Nanobody variants against a bacterial pyrimidine/purine nucleoside phosphorylase

The nanobody covers a patch of strands and adjoining loops on bacterial pyrimidine/purine nucleoside phosphorylase, where nonpolar side chains lie beside exposed backbone.

Target sequence: MEVSQFDNVSVVKKANLYFDGKCVSHTVLFPDGTRKTLGVIFPAALTFNTGAPEIMEINAGTCRVRLAGSEDWQTYGAGQQFSVPGNSSFDIEVQETLDYVCHFA

Starting nanobody: QVQLVESGGGVVQPGRSLRLSCAASGFISDVHWMGWYRQAPGKQRELVASIFVSGGSKNYADSVKGRFTISRDNSKNTMYLQMNSLKPEDTAVYYCATLSLRGGEFYRYWGQGTQVTVSS

The two are predicted to dock like this:
């Protein structure tokens, strides 16, 4: 089932701000004790570090992504996702404001 | 750091009740979610009940709905699990856990566990 909303969740009111506001998200807590973030990334070139493994699900916008240890860029847009290993990093270049869900494994 | 200490476990007959406590200390203002897990020998740890710190919304596993009640005392930073109508299948080590936000990252902390044994 494709889900367009989350039900029965708690939302952390304080926003997560990264890179002087180029990336903004809110954390969503689930009853099972897991979390996700809902956010946007405005056009920019950024590098994110990961602790836990992440899956970035793209709802809208366009970007290209290069994972640590790779020289290759991959392009992603609406309906696509990419995975990043834990304790790693990725470079992202956003061409059109990215609307995303970040899943933590 | 958040430290968790469980208490209240023991040996009881089927149909009886127990009340577990989990006292939280340390950076407790960062705690957003608390839960009780259990693990029986040879089985995976499973979530039994949880509570959101803000608003107090509760969740239960199907196997315990109507028998177990989770609650919190905000003034003492203590979470409780009231376990009624206990069955042999509820025998397990019970762990409390928290989800805390620190420096923009979420951390899960665990207690050391308390044994619950339900037998005739």
């Amino acid at each position: 089932m494709e889900v367009s909303q989350f039900d029965n969740v708690s939302v952390v009111k304080k926003a997560n701000l990264y890179f002087d506001g180029k990336c903004v998200s809110h954390t969503v807590l689930f009853p099972d004790g897991t979390r996700k973030t809902l956010g946007v990334i405005f056009p920019a070139a950024l590098t994110f570090n990961t602790g836990a493994p992440e899956i970035m699900e793209i709802n809208a916008g366009t970007c290209r992504v290069r994972l640590a240890g790779s020289e290759d860029w991959q392009t992603y847009g609406a309906g696509q996702q990419f995975s990043v290993p834990g304790n790693s990093s990725f470079d992202i270049e956003v061409q059109e404001t990215l609307d995303y869900v970040c899943h933590f494994a | 750091q958040v430290q968790l200490v469980e208490s209240g476990g023991g040996v009881v007959q089927p149909g009886r009740s127990l009340r577990l406590s989990c006292a939280a200390s340390g950076f407790i203002s960062d705690v957003h979610w608390m839960g009780w897990y259990r693990q029986a020998p040879g089985k995976q740890r499973e979530l039994v009940a949880s509570i959101f710190v803000s608003g107090g919304s509760k969740n239960y596993a199907d196997s315990v709905k109507g028998r177990f009640t989770i609650s919190r005392d905000n003034s003492k930073n203590t979470m409780y699990l009231q376990m009624n109508s206990l069955k042999p299948e509820d025998t397990a080590v019970y762990y409390c856990a928290t989800l805390s936000l620190r420096g923009g990252e979420f951390y899960r902390y665990w207690g050391q566990g308390t044994q619950v044994t339900v037998s005739s």

Nothing here is measured: structures and binding outcomes alike are computed. Numbering runs sequentially along each chain, without an antibody scheme. Every edit is to the binder and is made on the baseline, the best design so far.

1. Q: F106 in CDR3 rests against target V12, T27, L29 and R35. What does F106W do to the interaction? A: It is predicted to tighten it, and becomes the baseline. Tryptophan meets the same residues, and its larger ring probably covers them more fully.

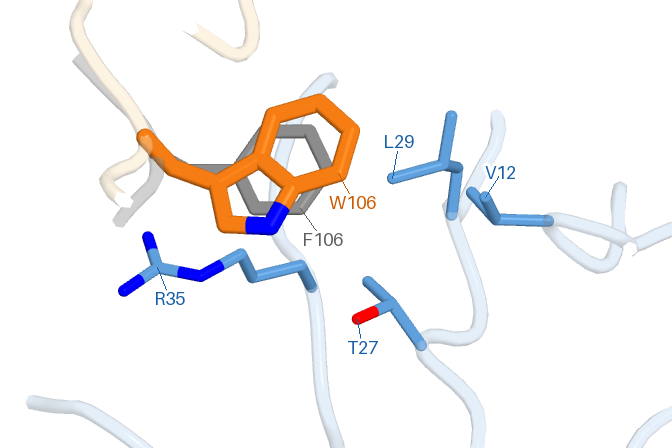
F106W, with the old side chain gray, the new one orange, and target V12, T27, L29 and R35 blue. Each close-up shows one of several predicted models, with close polar atoms joined by dashes; the text goes by what most predictions agree on, which may be fewer bonds.

2. Q: S50 in CDR2 hydrogen-bonds to the backbone of target P31. Does S50V push affinity up or down? A: Far down, in the prediction, and no reliable binding geometry emerges. Valine lacks the bonding hydroxyl and may also crowd the site.

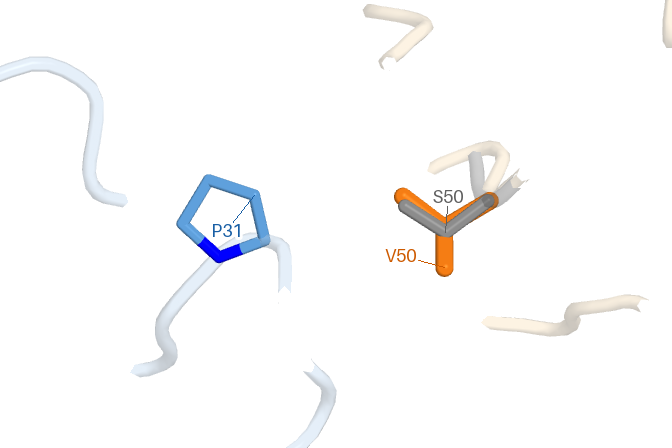
S50V overlaid on the earlier pose, beside target P31.

3. Q: W33 in CDR1 hydrogen-bonds to target P31's backbone and touches D32 and G33, while the binder's F52 in CDR2 nestles against target V9, S10, L29, F30 and P31. Which way does W33S/F52W push binding? A: Steeply downward, as modelled, leaving the placement uncertain. Serine may be too short or tryptophan too bulky; their effects cannot be separated.

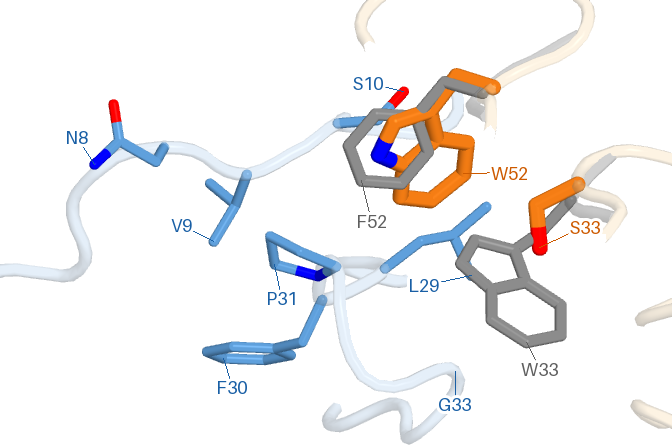
W33S/F52W overlaid on the earlier pose, near target V9, L29, P31 and G33.

4. Q: F52 spans the target patch around F30, whereas L99 in CDR3 only grazes target L29, G33 and T34. Does F52V/L99I favour binding or disfavour it? A: It strongly disfavours predicted binding. No dependable complex results. Valine could leave the patch underfilled, though isoleucine may contribute.

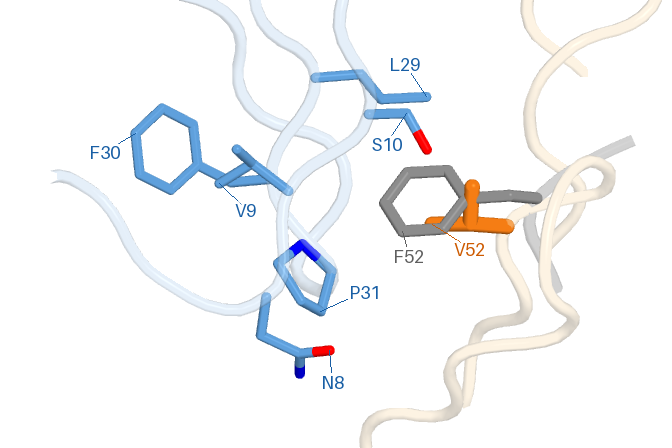
F52V among target V9, S10, L29, F30 and P31.

5. Q: The binder's W33 and F52 both meet target P31. Does W33R/F52I make it more or less sticky? A: Much less sticky, by prediction, with no trustworthy arrangement. Losing both aromatic rings plausibly spoils the fit, but neither edit is isolated.

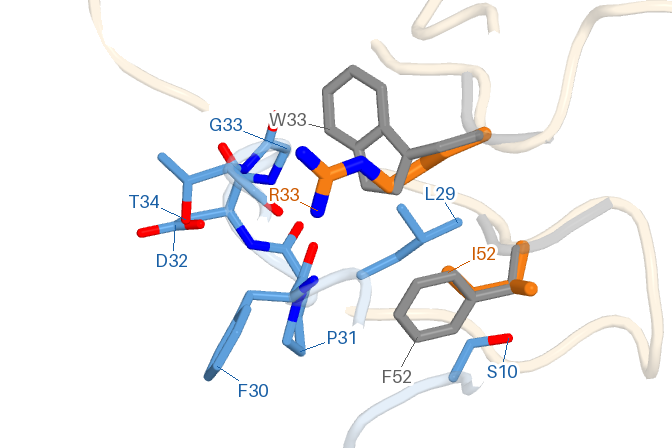
W33R/F52I overlaid on the earlier pose, near target S10 and L29 through T34.

6. Q: W33 bonds to target P31, and the binder's L99 skims target G33. Would binding be better or worse after W33Q/L99N? A: Far worse is the expectation, and the pose is unresolved. Both amides can hydrogen-bond, but may supply too little nonpolar surface.

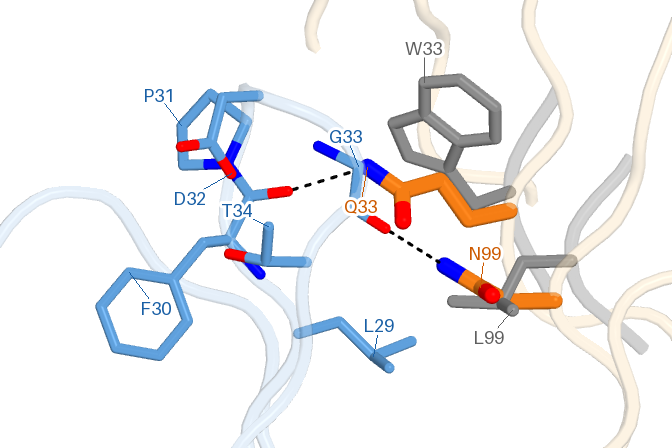
W33Q/L99N beside target L29 through T34.

7. Q: L99 lightly brushes target L29, G33 and T34. What does L99N alone do to the interaction? A: It loosens the modelled interaction. Asparagine bonds to target G33's backbone, but the binder's R108 loses its bond there, and W106 cedes target V12 and T27 to the binder's L101. This CDR3 rearrangement seems to cost more than the new bond returns.

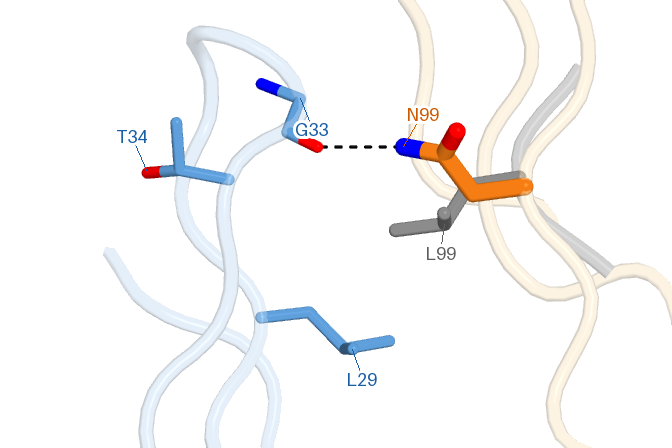
L99N beside target L29, G33 and T34.

8. Q: N59 in CDR2 leans on target P31. Would you expect N59I to raise or lower affinity? A: Predicted affinity falls sharply, and the binder cannot be placed with confidence. A branched, nonpolar side chain may fit poorly here, even beside proline.

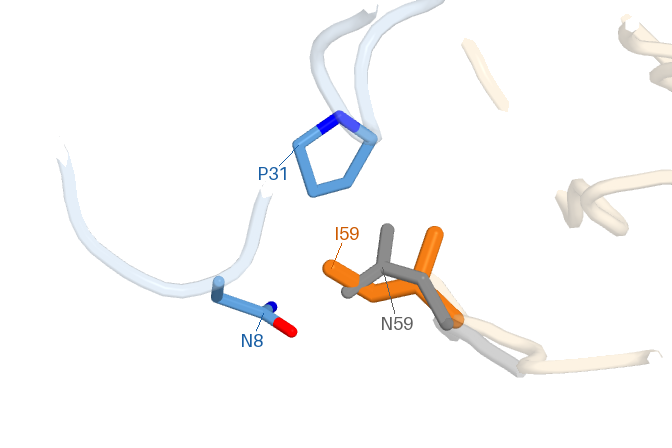
N59I near target N8 and P31.

9. Q: R108 in CDR3 hydrogen-bonds to target G33's backbone. In which direction does R108H push binding? A: Predicted binding stays about level, so the baseline keeps arginine. Histidine makes the same bond, which may explain the tie. The binder's framework Y37 gains a bond to target D32's backbone, without evident benefit.

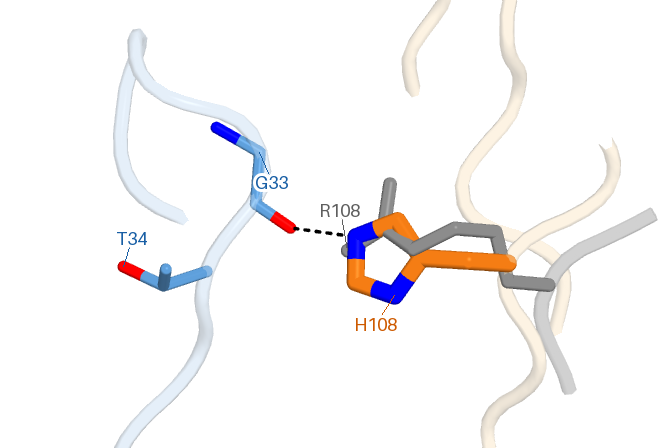
R108H beside target G33 and T34.

10. Q: W33 bonds to target P31 and lies against D32 and G33. Does W33M favour or disfavour binding? A: It heavily disfavours computed binding, and no convincing pose appears. Methionine offers neither a ring nor a side-chain hydrogen-bond donor, suggesting that greasiness alone is insufficient.

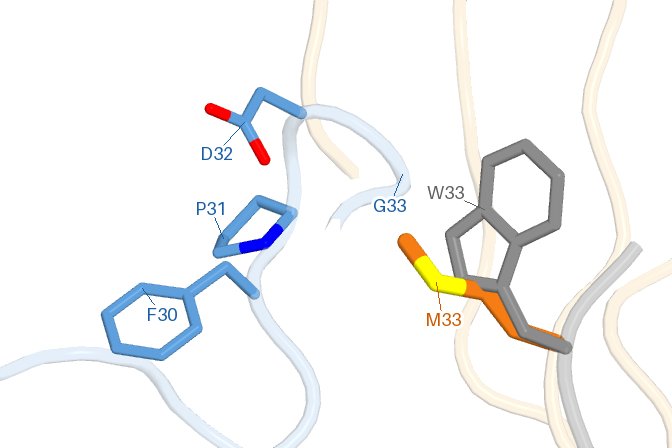
W33M beside target F30 through G33.

11. Q: R108 reaches the backbone of target G33. Is the binder more or less sticky with R108K? A: It is predicted to be about equally sticky, and the baseline stands. Lysine only skims target D32 and G33, so arginine's bond appears dispensable.

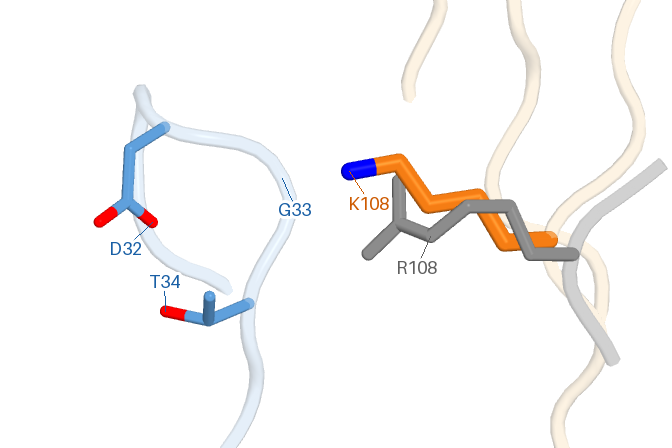
R108K near target D32, G33 and T34.

12. Q: W106 covers target V12, T27, L29 and R35, and the binder's R108 bonds to target G33. Would W106F/R108K bind better or worse? A: Worse, as modelled. Phenylalanine keeps those partners, lysine makes only glancing contact, and the binder's Y37 bonds to target D32. Since R108K alone is neutral, the smaller ring is the likely cause.

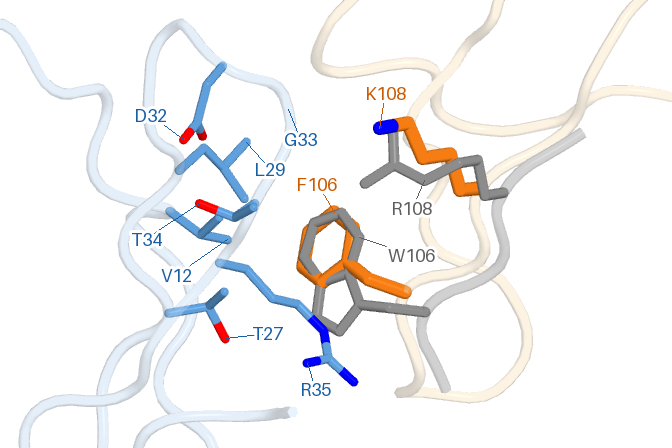
W106F/R108K with target V12, T27, L29, G33 and R35.

13. Q: S57 in CDR2 has no lasting contact with the target. What does S57R do to the interaction? A: It tightens the predicted interaction and joins W106 in the baseline. Arginine hydrogen-bonds to target N8, and the binder's Y37 bonds to target D32's backbone. These contacts accompany the gain without necessarily causing it.

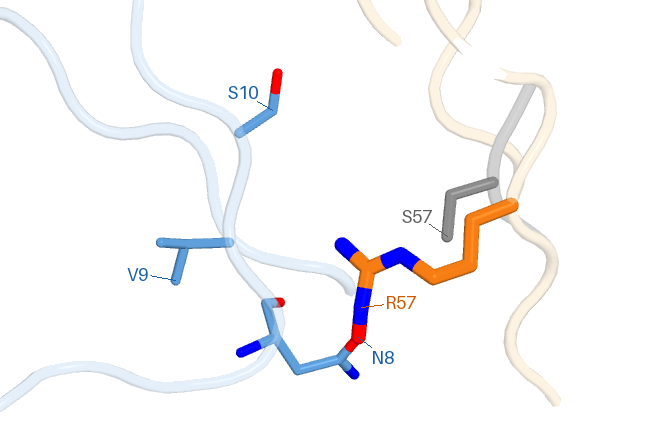
S57R near target N8, V9 and S10.

14. Q: R57 hydrogen-bonds to target N8. Does R57T move affinity up or down? A: Neither, it seems from the prediction, and arginine stays. Threonine makes no persistent contact yet does about as well, so the contacts do not explain arginine's advantage over serine.

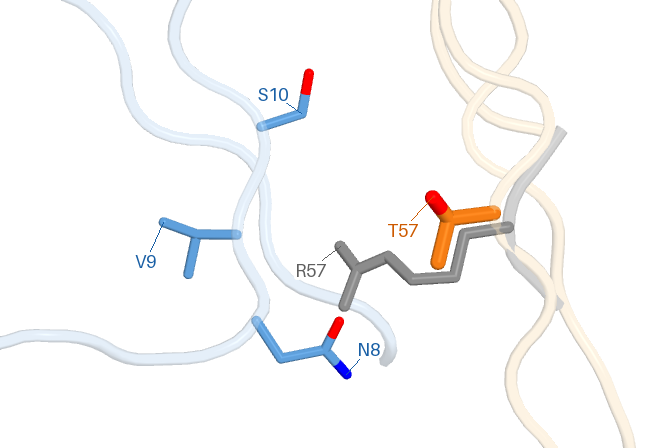
R57T near target N8, V9 and S10.

15. Q: W33 and R108 bond to the target backbone at P31 and G33, respectively. Which way does W33H/R108K push binding? A: Upward, by prediction, and both edits enter the baseline. Both bonds persist, and histidine touches target G33 but no longer D32. Its compact ring may suit this loop better. The earlier tie for R108K hints at that, but W33H is not tested alone.

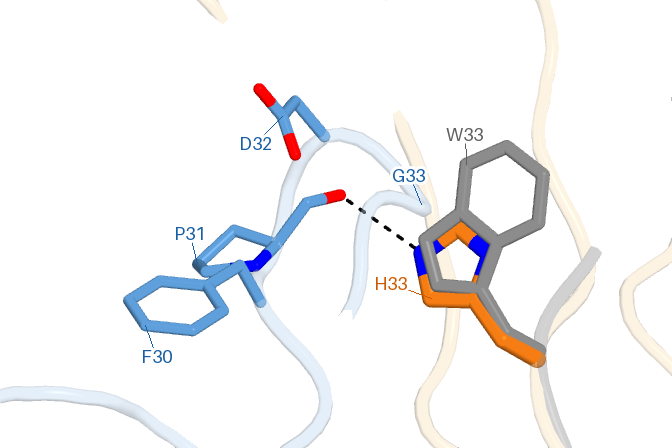
W33H beside target F30 through G33.

16. Q: W106 lies across target V12, T27, L29 and R35. Is binding favoured or disfavoured by W106Y? A: Greatly disfavoured, in the model. Tyrosine loses target V12 while keeping the rest. Reduced coverage probably hurts, and its hydroxyl may be awkward on this partly nonpolar surface.

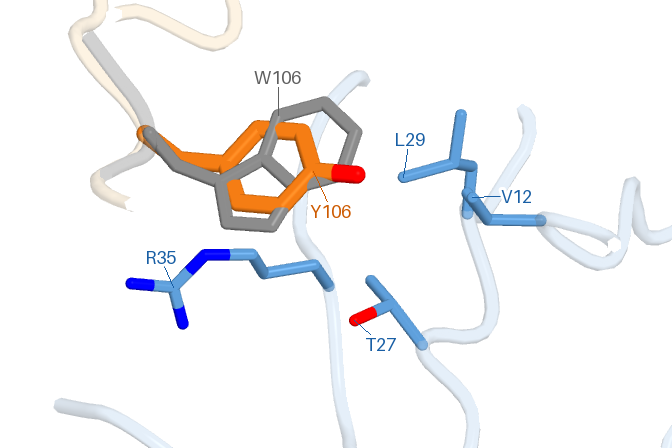
W106Y with target V12, T27, L29 and R35.

17. Q: F52 contacts target V9, S10, L29, F30 and P31. How does F52L change the binder's stickiness? A: It is expected to be far less sticky, with no well-defined placement. Leucine is still hydrophobic, so phenylalanine's flat shape and size probably matter.

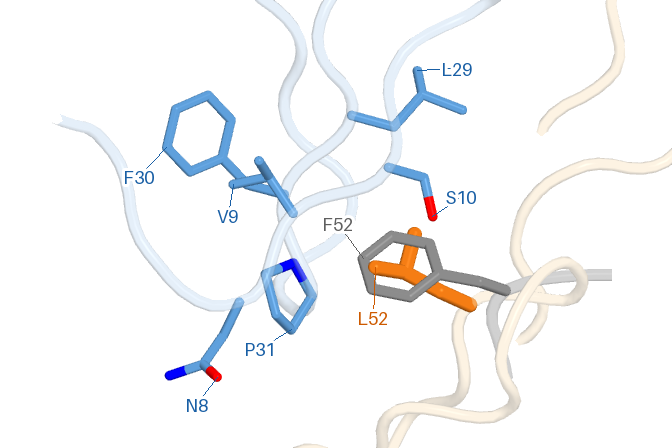
F52L among target V9, S10, L29, F30 and P31.

18. Q: R57 now bonds to target N8 and V9's backbone, while the binder's W106 covers the patch around target L29. Would binding be better or worse after R57H/W106E? A: Much worse, as computed, and the geometry is uncertain. Glutamate seems a poor substitute for a broad ring, even near target R35, although histidine may share the blame.

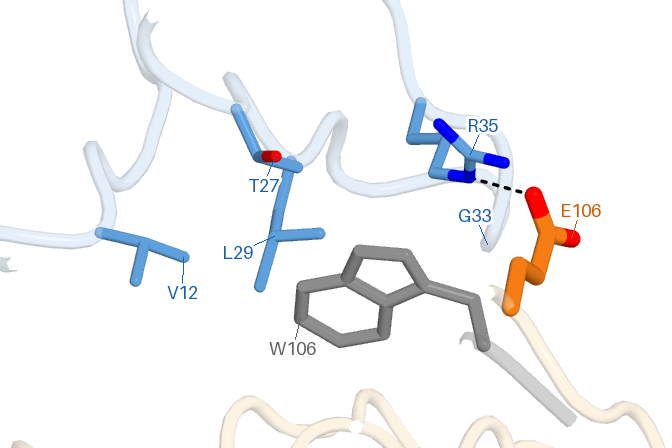
W106E with target V12, T27, L29, G33 and R35.

19. Q: G103 in CDR3 makes no sustained target contact. What does G103D do to the interaction? A: Nothing notable; the predicted interaction holds, and glycine stays. Aspartate also remains clear of the target, probably explaining the tie. The binder's H33 gains a bond to target G33's backbone, to no apparent effect.

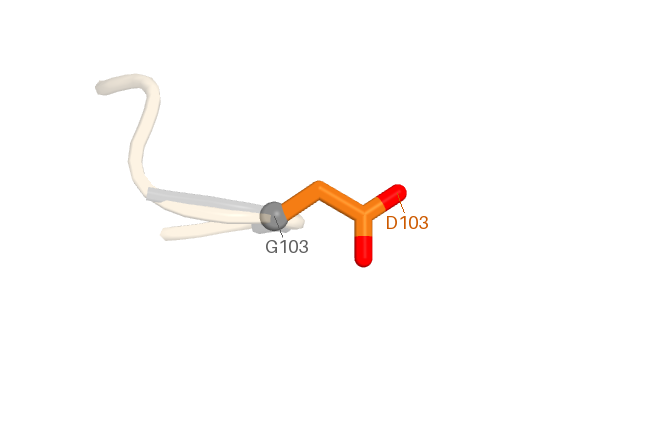
G103D, with no target residue near enough to draw.

The best design of the series carries W33H/S57R/F106W/R108K. Its predicted binding ranks far above the start, and its modelled interface is moderately confident.

Final sequence: QVQLVESGGGVVQPGRSLRLSCAASGFISDVHHMGWYRQAPGKQRELVASIFVSGGRKNYADSVKGRFTISRDNSKNTMYLQMNSLKPEDTAVYYCATLSLRGGEWYKYWGQGTQVTVSS

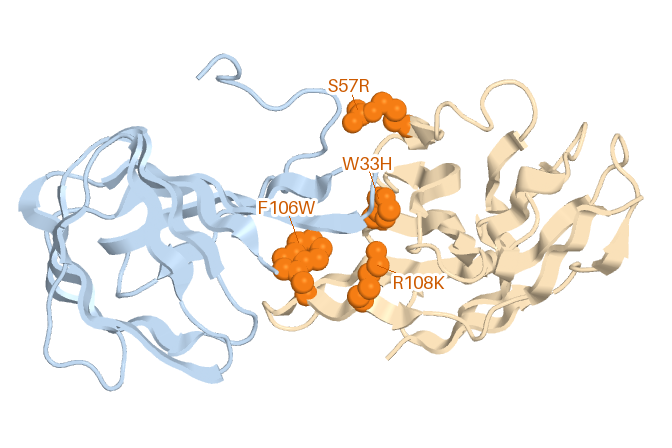
The whole final complex, target pale blue and binder pale orange, with side chains that differ from the start as orange spheres.

The predictions favour a binder that combines aromatic packing with hydrogen bonds to the target's backbone. Position 52 prefers phenylalanine against target V9, S10 and L29 through P31. Position 106 prefers tryptophan over phenylalanine or tyrosine across target V12, T27, L29 and R35.

Around target P31, they favour a ring that can donate a hydrogen bond at binder position 33, histidine or tryptophan, together with S50 and N59, each compared with only one alternative. The binder's H32 adds contact with target L29, and its framework Y37 and L47 meet target D32, though these positions are untested.

There is more freedom at binder position 57, where arginine and threonine perform similarly, at 108, which accepts arginine, histidine or lysine, and at 103, which tolerates aspartate. The predictions argue against removing the rings at 33 and 52, shrinking the ring at 106, putting branched nonpolar residues at 50 or 59, and trading L99 for asparagine, even though that trade forms a new hydrogen bond.